Changing a minibinder against isopentenyl-diphosphate Delta-isomerase

The target is the Nudix hydrolase domain of Streptomyces avermitilis isopentenyl-diphosphate Delta-isomerase.

Target sequence: QLHRAFSVFLFDEQGRLLLQQRALGKYHSPGVWSNTCCGHPYPGEAPFAAAARRTHEELGVSPSLLAEAGTVRYNHPDPDSGLVEQEFNHLFVGLVQSPLRPDAEEIGDTAFVTAAELAERHAKDPFSSWFMTVLDAA

Starting binder: RSFFDILVDLAREARRRYGREAAQRFARLMLKLWAYAARGGDPSDLFGDDDDEMRRRLRRFFREALENGESPADAFRRLIRQ

The predicted pose of the binder on its target:
């Protein structure tokens, strides 16, 4: 099945990418790292509005220069279900200049990383299966 | 200074000089350049390794993309093809 989704990539003044880690108490994928913010629009909600809304809800920020960077169709097997998960994913990029206010029920940690630091983290820590696919499509 | 500090500086400059829509286009190009670097690409291959030269080449590249009406995707494809 095809699902609508969004993926947000925010950068700081030093050009580092903001990553989030799912809170360890979460039932699905606890402790998994990913890009700044991901989610699914509400029915009838434009992906831009969903991206801005959810970023504010999870991280307490309203990014500047938020712009759609394209879309990607994500098709990966889900080992738990045995099915292929399909998403039509709207990509957004922006800048963050204000302190974060992470929602501790959603987010266990955050990190601003350089491109080199991302490679090190990806080798050591659990990341969402879609992260590199989405980053490559950008 | 790193290449990415310069990118952020220029994104803000683009907003001041050309407005919000141009700055948003620059931000989309930033993601593509960041992804290029994350996959092992070297920005100095595209823009040189001196801060002043990087700034000049980035400004020229972005101005040309705006003047030509290029989408960020088309502008990036033109850049890496050089």
């Amino acid at each position: 099945q095809l699902h609508r989704a969004f993926s947000v990539f925010l950068f700081d003044e030093q050009g580092r990418l903001l990553l989030q880690q799912r809170a360890l108490g979460k039932y699905h994928s606890p402790g998994v790292w990913s890009n700044t913010c991901c989610g699914h629009p509400y029915p009838g909600e434009a992906p831009f509005a969903a991206a801005a809304r959810r970023t504010h809800e999870e991280l307490g920020v309203s990014p500047s220069l938020l712009a759609e960077a394209g879309t990607v169709r994500y098709n990966h097997p889900d080992p738990d279900s045995g099915l292929v998960e399909q998403e039509f994913n709207h990509l957004f990029v922006g800048l963050v200049q204000s302190p974060l206010r992470p929602d501790a029920e959603e987010i266990g940690d955050t990190a601003f990383v350089t491109a080199a630091e991302l490679a090190e983290r990806h080798a050591k820590d659990p990341f969402s299966s879609w992260f590199m696919t989405v980053l490559d499509a950008a | 200074r790193s290449f990415f500090d310069i990118l952020v500086d220029l994104a803000r400059e683009a907003r001041r000089r050309y407005g919000r829509e141009a700055a948003q286009r620059f931000a989309r190009l930033m993601l593509k350049l960041w992804a290029y670097a994350a996959r092992g690409g070297d920005p100095s291959d595209l823009f040189g390794d001196d801060d002043d030269e990087m700034r000049r080449r980035l400004r020229r590249f972005f101005r040309e993309a705006l003047e030509n009406g290029e989408s960020p995707a088309d502008a990036f494809r033109r850049l890496i093809r050089q």

All structures and effects on binding here are predicted by computer, not measured.

Q: If we introduce R12→M/L31→I/K32→E/R39→F into the starting binder, should we expect it to improve?

A: No, expect a decline. Binder positions 12 and 39 trade salt bridges with target E13 and D136 for nonpolar contacts. Of four target residues that L31 touches, I31 keeps only V93, and E32 loses a hydrogen bond to the target's A138 backbone. These losses may add up.

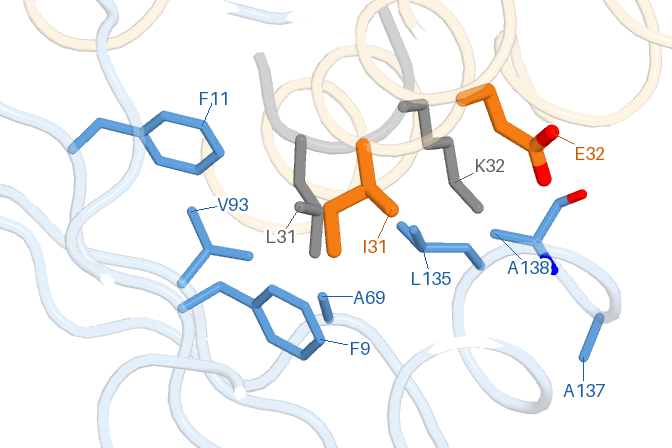
L31→I/K32→E near target F9, F11, V93 and A138, with old side chains gray, new ones orange and target residues blue. Each close-up shows one of several predicted models, with close polar atoms joined by dashes; the text follows the consensus of the predictions, so the two can differ.

Q: How does F4→Y stack up against the running best, still the starting binder?

A: Behind it, by prediction. Tyrosine keeps the contact with target G15 and adds A115, so the contacts leave the decline unexplained. Its hydroxyl may be costly to bury without a partner.

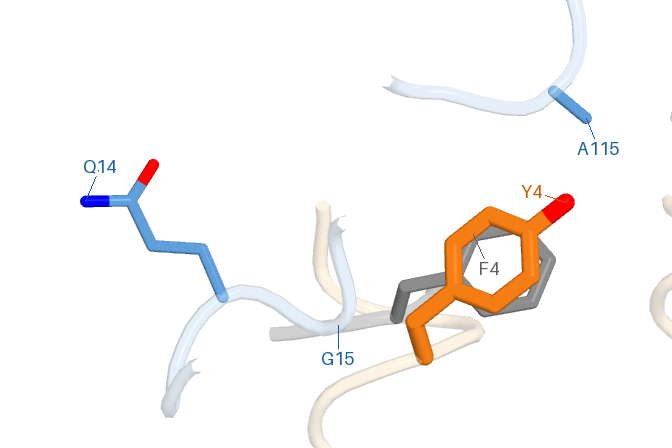
F4→Y beside target Q14, G15 and A115.

Q: Is Q24→L/R28→K/K32→E worse at binding than the running best?

A: Yes, it is predicted to be far worse. L24 settles against target A67, K28 keeps target A69, and E32 gives up the bond to the target's A138 backbone. So little is lost that the size of the drop is unexplained.

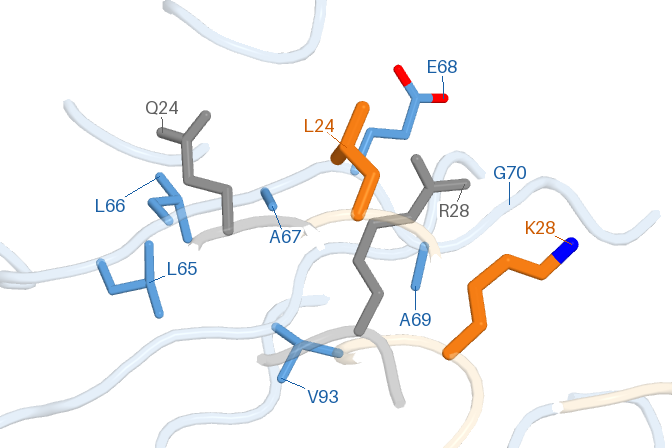
Q24→L/R28→K along target L65 to G70.

Q: Does R20→Q/Q24→N/M30→L give better affinity than the running best has?

A: Yes, better predicted affinity, and all three changes carry forward. In the binder's second helix, positions 20 and 24 go from little contact to hydrogen bonds with the backbone of target L66 and E68. L30 keeps methionine's contact with target F11. Amides suit exposed strand backbone, which may explain the gain.

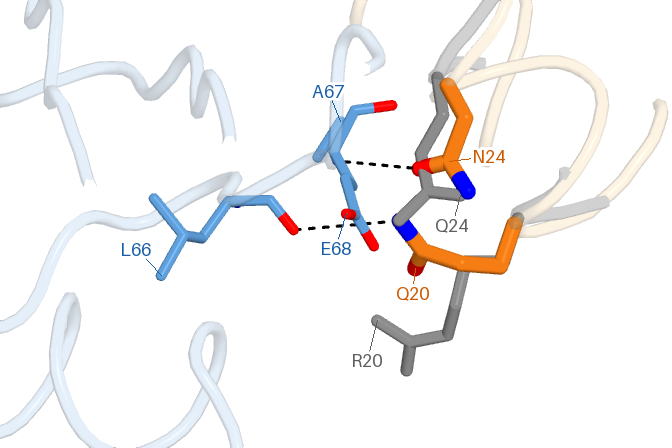
R20→Q/Q24→N beside target L66, A67 and E68, with the old binder laid onto the new pose.

Q: Is the A11→F mutant a stronger binder than the running best, or a weaker one?

A: A stronger one in the model, and it becomes the running best. Alanine, in the first helix, only grazes target L65. Phenylalanine spans target L65, A67, V93, G94 and L95, so this lone change probably works by covering a nonpolar patch.

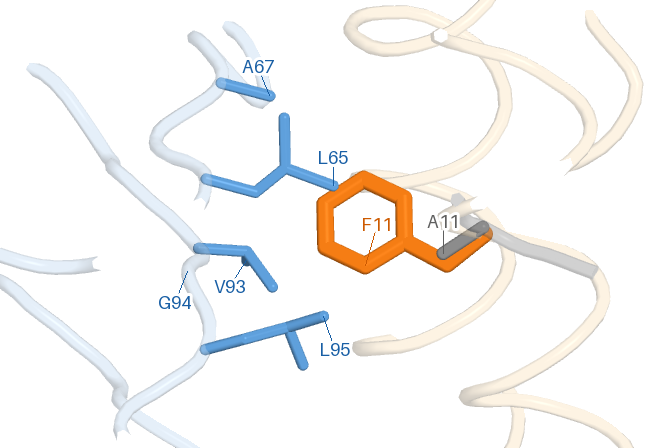
A11→F against target L65, A67, V93, G94 and L95.

Q: Should we expect V8→P/R28→A/L30→W/K32→F to improve the binder?

A: No, expect no meaningful change. W30 adds target V93 and L95, and P8 adds target E13. However, positions 28, 32 and 34 lose hydrogen bonds to the target backbone, and binder D9 nears the like-charged target E13. Gains and losses may cancel.

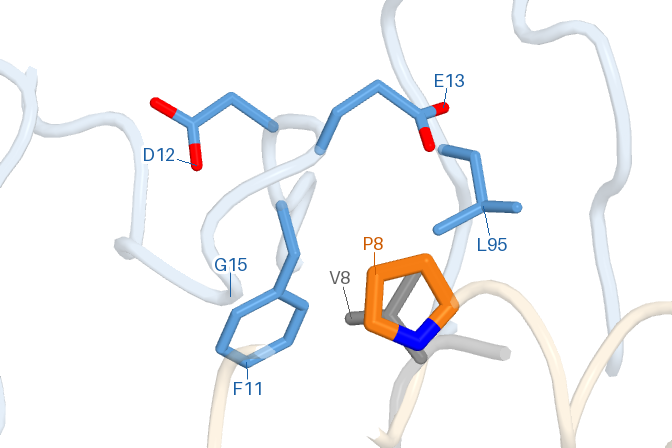
V8→P near target E13 and L95.

Q: How does D5→E/R28→F/A38→L compare with the running best?

A: Roughly level, as modelled. E5 stays on target Q14, while F28 loses the bond to the target's A69 backbone but reaches A138. L38 extends beyond target A115 to L118, A119 and M132. The extra nonpolar contact brings no net gain.

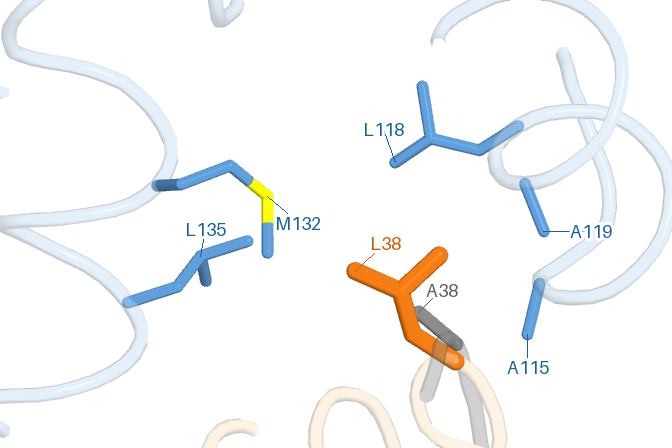
A38→L near target A115, L118, A119 and M132.

Q: Does R1→I/F4→Y/V8→Q/R15→K bind worse than the running best?

A: Yes, far worse in the prediction. Position 1 makes no lasting contact either way, and Y4 and K15 keep their partners. Q8 bonds to the target's D12 backbone, but binder D5 loses target Q14 and binder F11 loses target G94. Tyrosine already hurts alone, and a polar group beside target L95 may add to the cost.

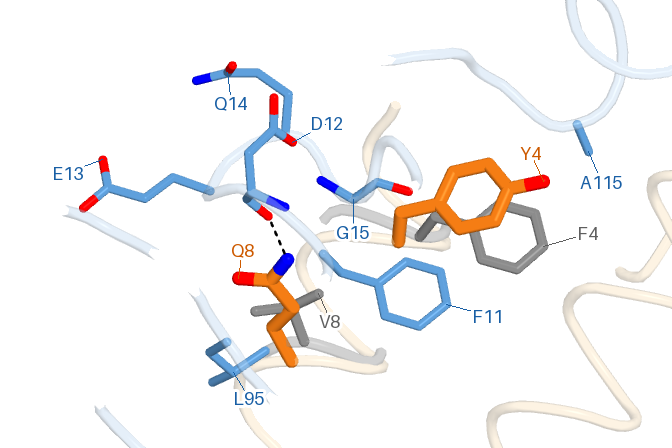
F4→Y/V8→Q near target D12, E13, G15 and L95.

Q: Does F4→V/F11→L/R39→K raise affinity above that of the running best?

A: No, predicted affinity is much poorer. V4 still touches target G15, and K39 preserves the salt bridge with target D136. Of the ring's five target partners, L11 keeps only L65, making the uncovered patch the likeliest cause.

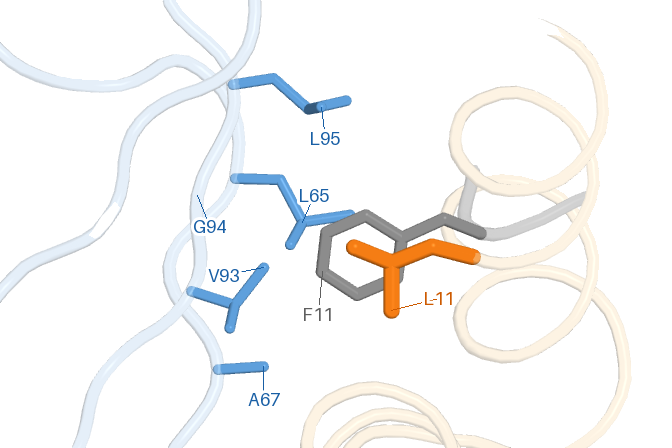
F11→L beside target L65, A67, V93, G94 and L95.

Q: Which describes F11→L/Q20→A/N24→V/W34→F: stronger than the running best, or weaker?

A: Much weaker, by prediction. The pose shifts and L11 hardly reaches the target. Positions 20, 24 and 34 lose their bonds to the backbone of target L66, E68 and G15, although F34 keeps tryptophan's packing. With so much altered, no single change can be blamed.

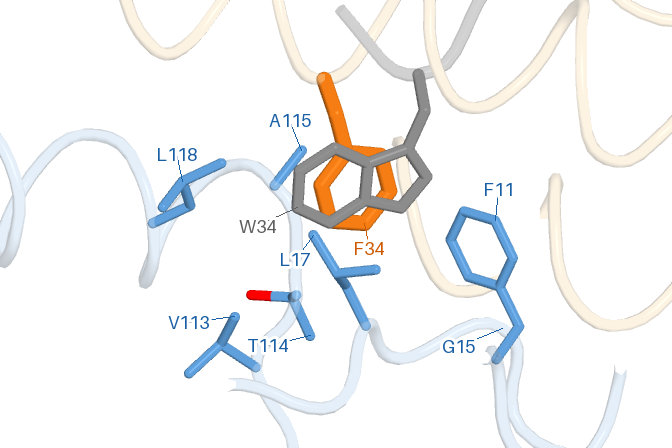
W34→F among target F11, G15, L17 and V113 to L118.

Q: If we make D5→S/F11→V/Q20→L/N24→F, should the binder improve?

A: No, expect about the same binding. S5 keeps target Q14, V11 holds only target L95, and both amide hydrogen bonds vanish. F24, however, lies on target L65 and A67, and binder R15 and R28 find new backbone partners. A ring from the second helix may be covering part of the vacated patch.

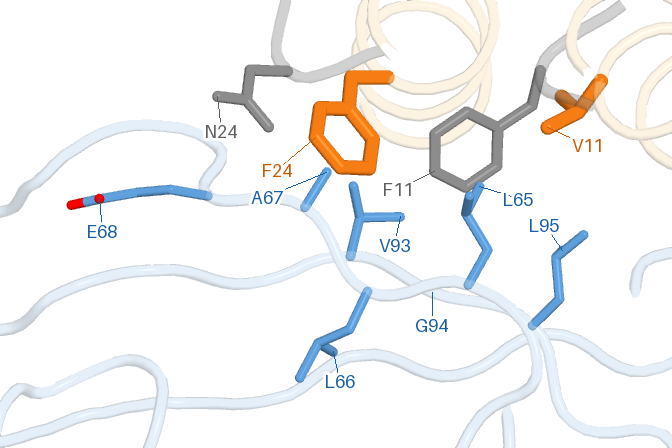
F11→V/N24→F near target L65, A67, V93 and L95.

Q: Where does V8→T/F11→L/R12→V/L31→E stand against the running best?

A: Far behind it in the model. T8 keeps target L95, but V12 scarcely reaches it, and L11 again retains only target L65. E31 drops target F9, V93 and A138 for L135. Placing a charge on this greasy surface probably compounds the loss of the ring.

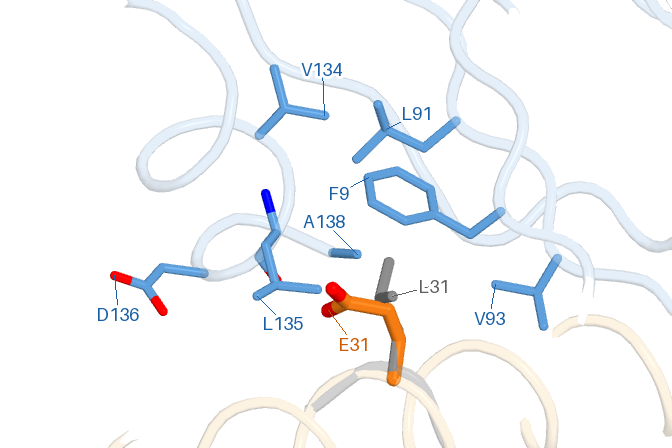
L31→E near target F9, V93, L135 and A138.

Q: Is D5→A/I6→V/L33→M/W34→F a worse binder than the running best?

A: No, it is predicted to be better, and all four changes are kept. A5 stays on target Q14, while positions 6 and 33 remain off the interface. F34 holds target F11, L17, T114 and A115 but loses V113, L118 and the G15 bond. Binder R28 gains a bond to the target's A137 backbone. These contacts do not clearly explain the gain, but tryptophan appears dispensable.

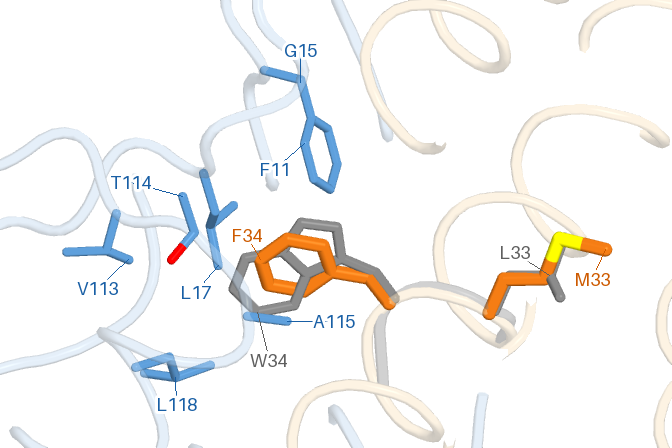
L33→M/W34→F near target F11, L17, T114 and A115.

Q: Does N24→Q give better affinity than the new running best?

A: No, predicted affinity is about equal. The longer amide still touches target E68 but loses its hydrogen bond, and binder R28 loses its bond to target A137. Neither bond seems essential.

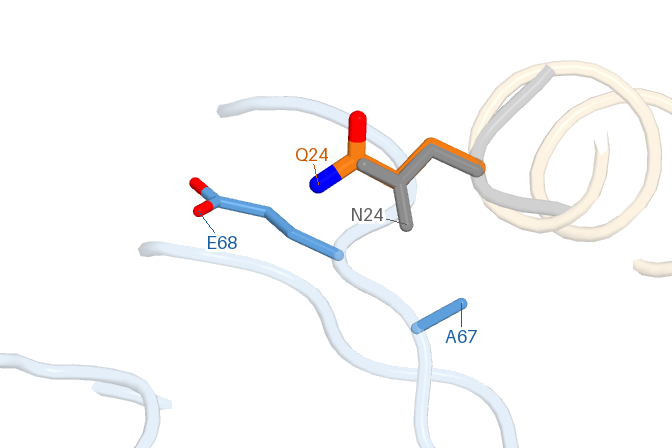
N24→Q beside target A67 and E68.

Q: Is A5→D/V8→E/A23→I/R28→Q stronger or weaker than the running best?

A: Far weaker, as computed. The pose moves: D5 leaves target Q14, E8 swaps target L95 for Q14, and Q28 keeps only target A69. I23 reaches target L65, while binder F11 loses target A67 and V93. Two added acids near target D12 and E13 may push the first helix out of place.

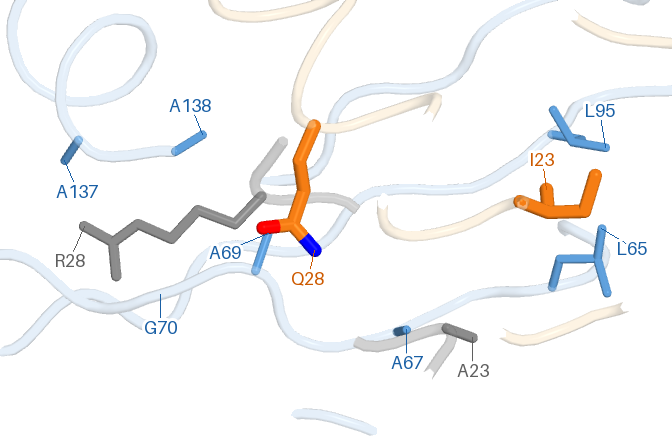
A23→I/R28→Q near target L65, A67, A69 and A138.

Q: Would we expect an improvement from A5→N/F11→Q/K32→W?

A: No, expect a decline. N5 keeps target Q14, and W32 adds a bond to the target's A138 backbone. Q11 merely brushes the patch that phenylalanine covers, and a polar amide probably suits that surface poorly.

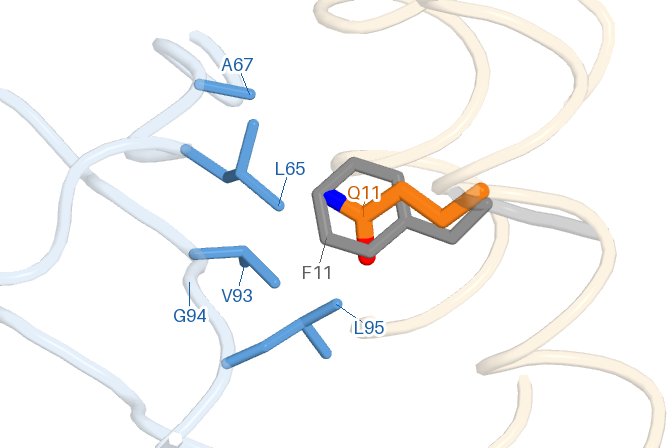
F11→Q beside target L65, A67, V93 and L95.

Q: How does R12→A/L31→I/A38→L stack up against the running best?

A: Roughly level in the prediction. A12 forfeits the salt bridge with target E13, I31 exchanges target V93 for F11, and L38 meets target L118, A119 and M132. Either the salt bridge matters little or the added packing offsets it.

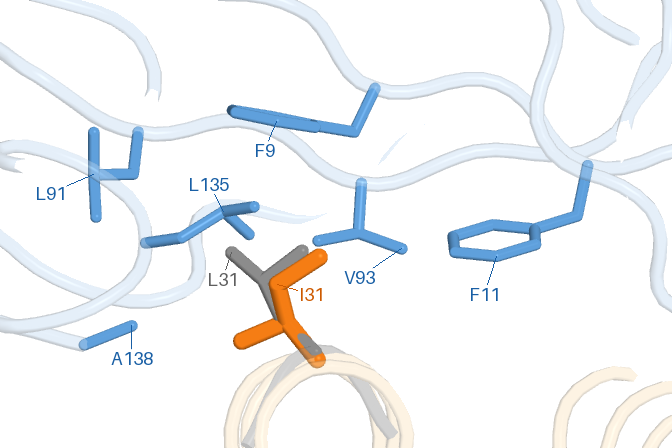
L31→I among target F9, F11, V93, L135 and A138.

Q: Is S2→T/V8→L/K32→E/A38→V worse than the running best?

A: No, it is modelled as equivalent. T2 bonds to the target's Q14 backbone, L8 adds target F11 and G15, and V38 touches four helical target residues, though a few contacts elsewhere are lost. E32 keeps target A138, suggesting that this change alone does not explain the earlier declines.

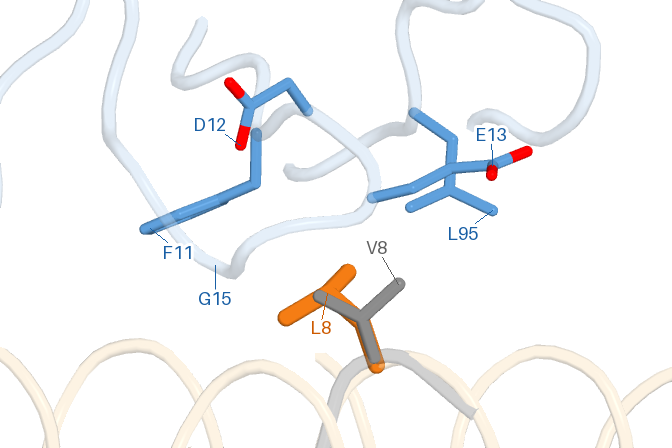
V8→L near target F11, G15 and L95.

Q: Does A5→L improve affinity over the running best?

A: No, expect about equal affinity. Leucine touches only target Q14, as alanine does, so its extra bulk apparently finds nothing to fill.

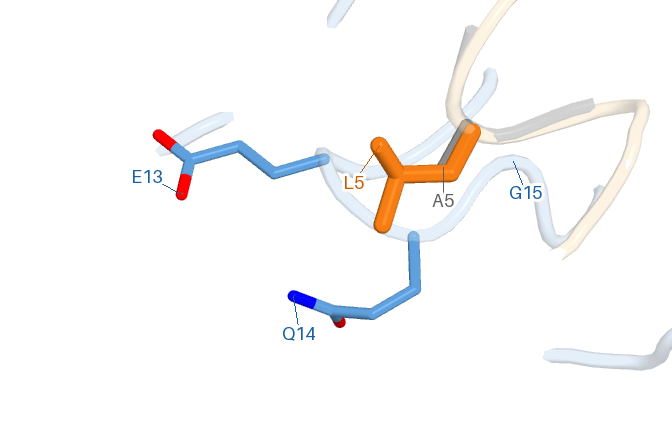
A5→L beside target E13, Q14 and G15.

The best design overall carries D5→A/I6→V/A11→F/R20→Q/Q24→N/M30→L/L33→M/W34→F. It is predicted to bind far better than the start, with a confidently modelled interface.

Final binder: RSFFAVLVDLFREARRRYGQEAANRFARLLLKMFAYAARGGDPSDLFGDDDDEMRRRLRRFFREALENGESPADAFRRLIRQ

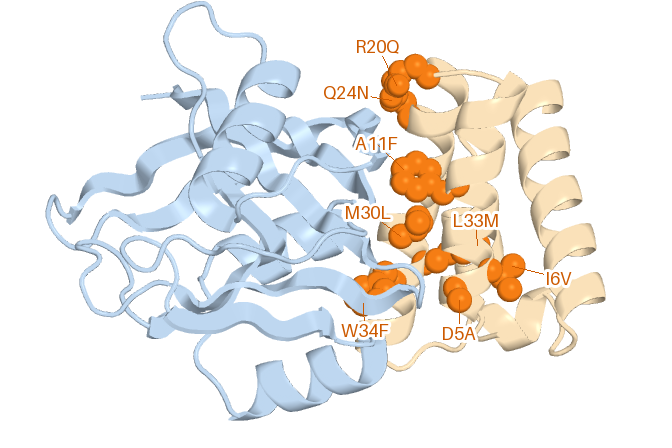
The final complex, with the target pale blue, the binder pale orange and side chains that differ from the start as orange spheres.

The predictions chiefly favor covering the target's nonpolar strand surface. Phenylalanine at binder position 11, over target L65, A67, V93, G94 and L95, is the only change shown to help alone. Position 31 favors leucine, or in some settings isoleucine, near target F9 and A138. An aromatic ring at 34 sits against target F11 and L17, and phenylalanine is preferred to tyrosine at 4.

Around this core, the best design has amides at binder positions 20 and 24 bonding to the target backbone, and arginines at 12 and 39 pairing with target E13 and D136, though several such polar contacts appear replaceable. Positions 5, 32 and 38 accept varied side chains, and extra bulk there shows no clear benefit. The predictions argue against giving up the ring at 11 unless another covers the patch and, less firmly because those changes come in groups, against polar residues at 8 or a charge at 31.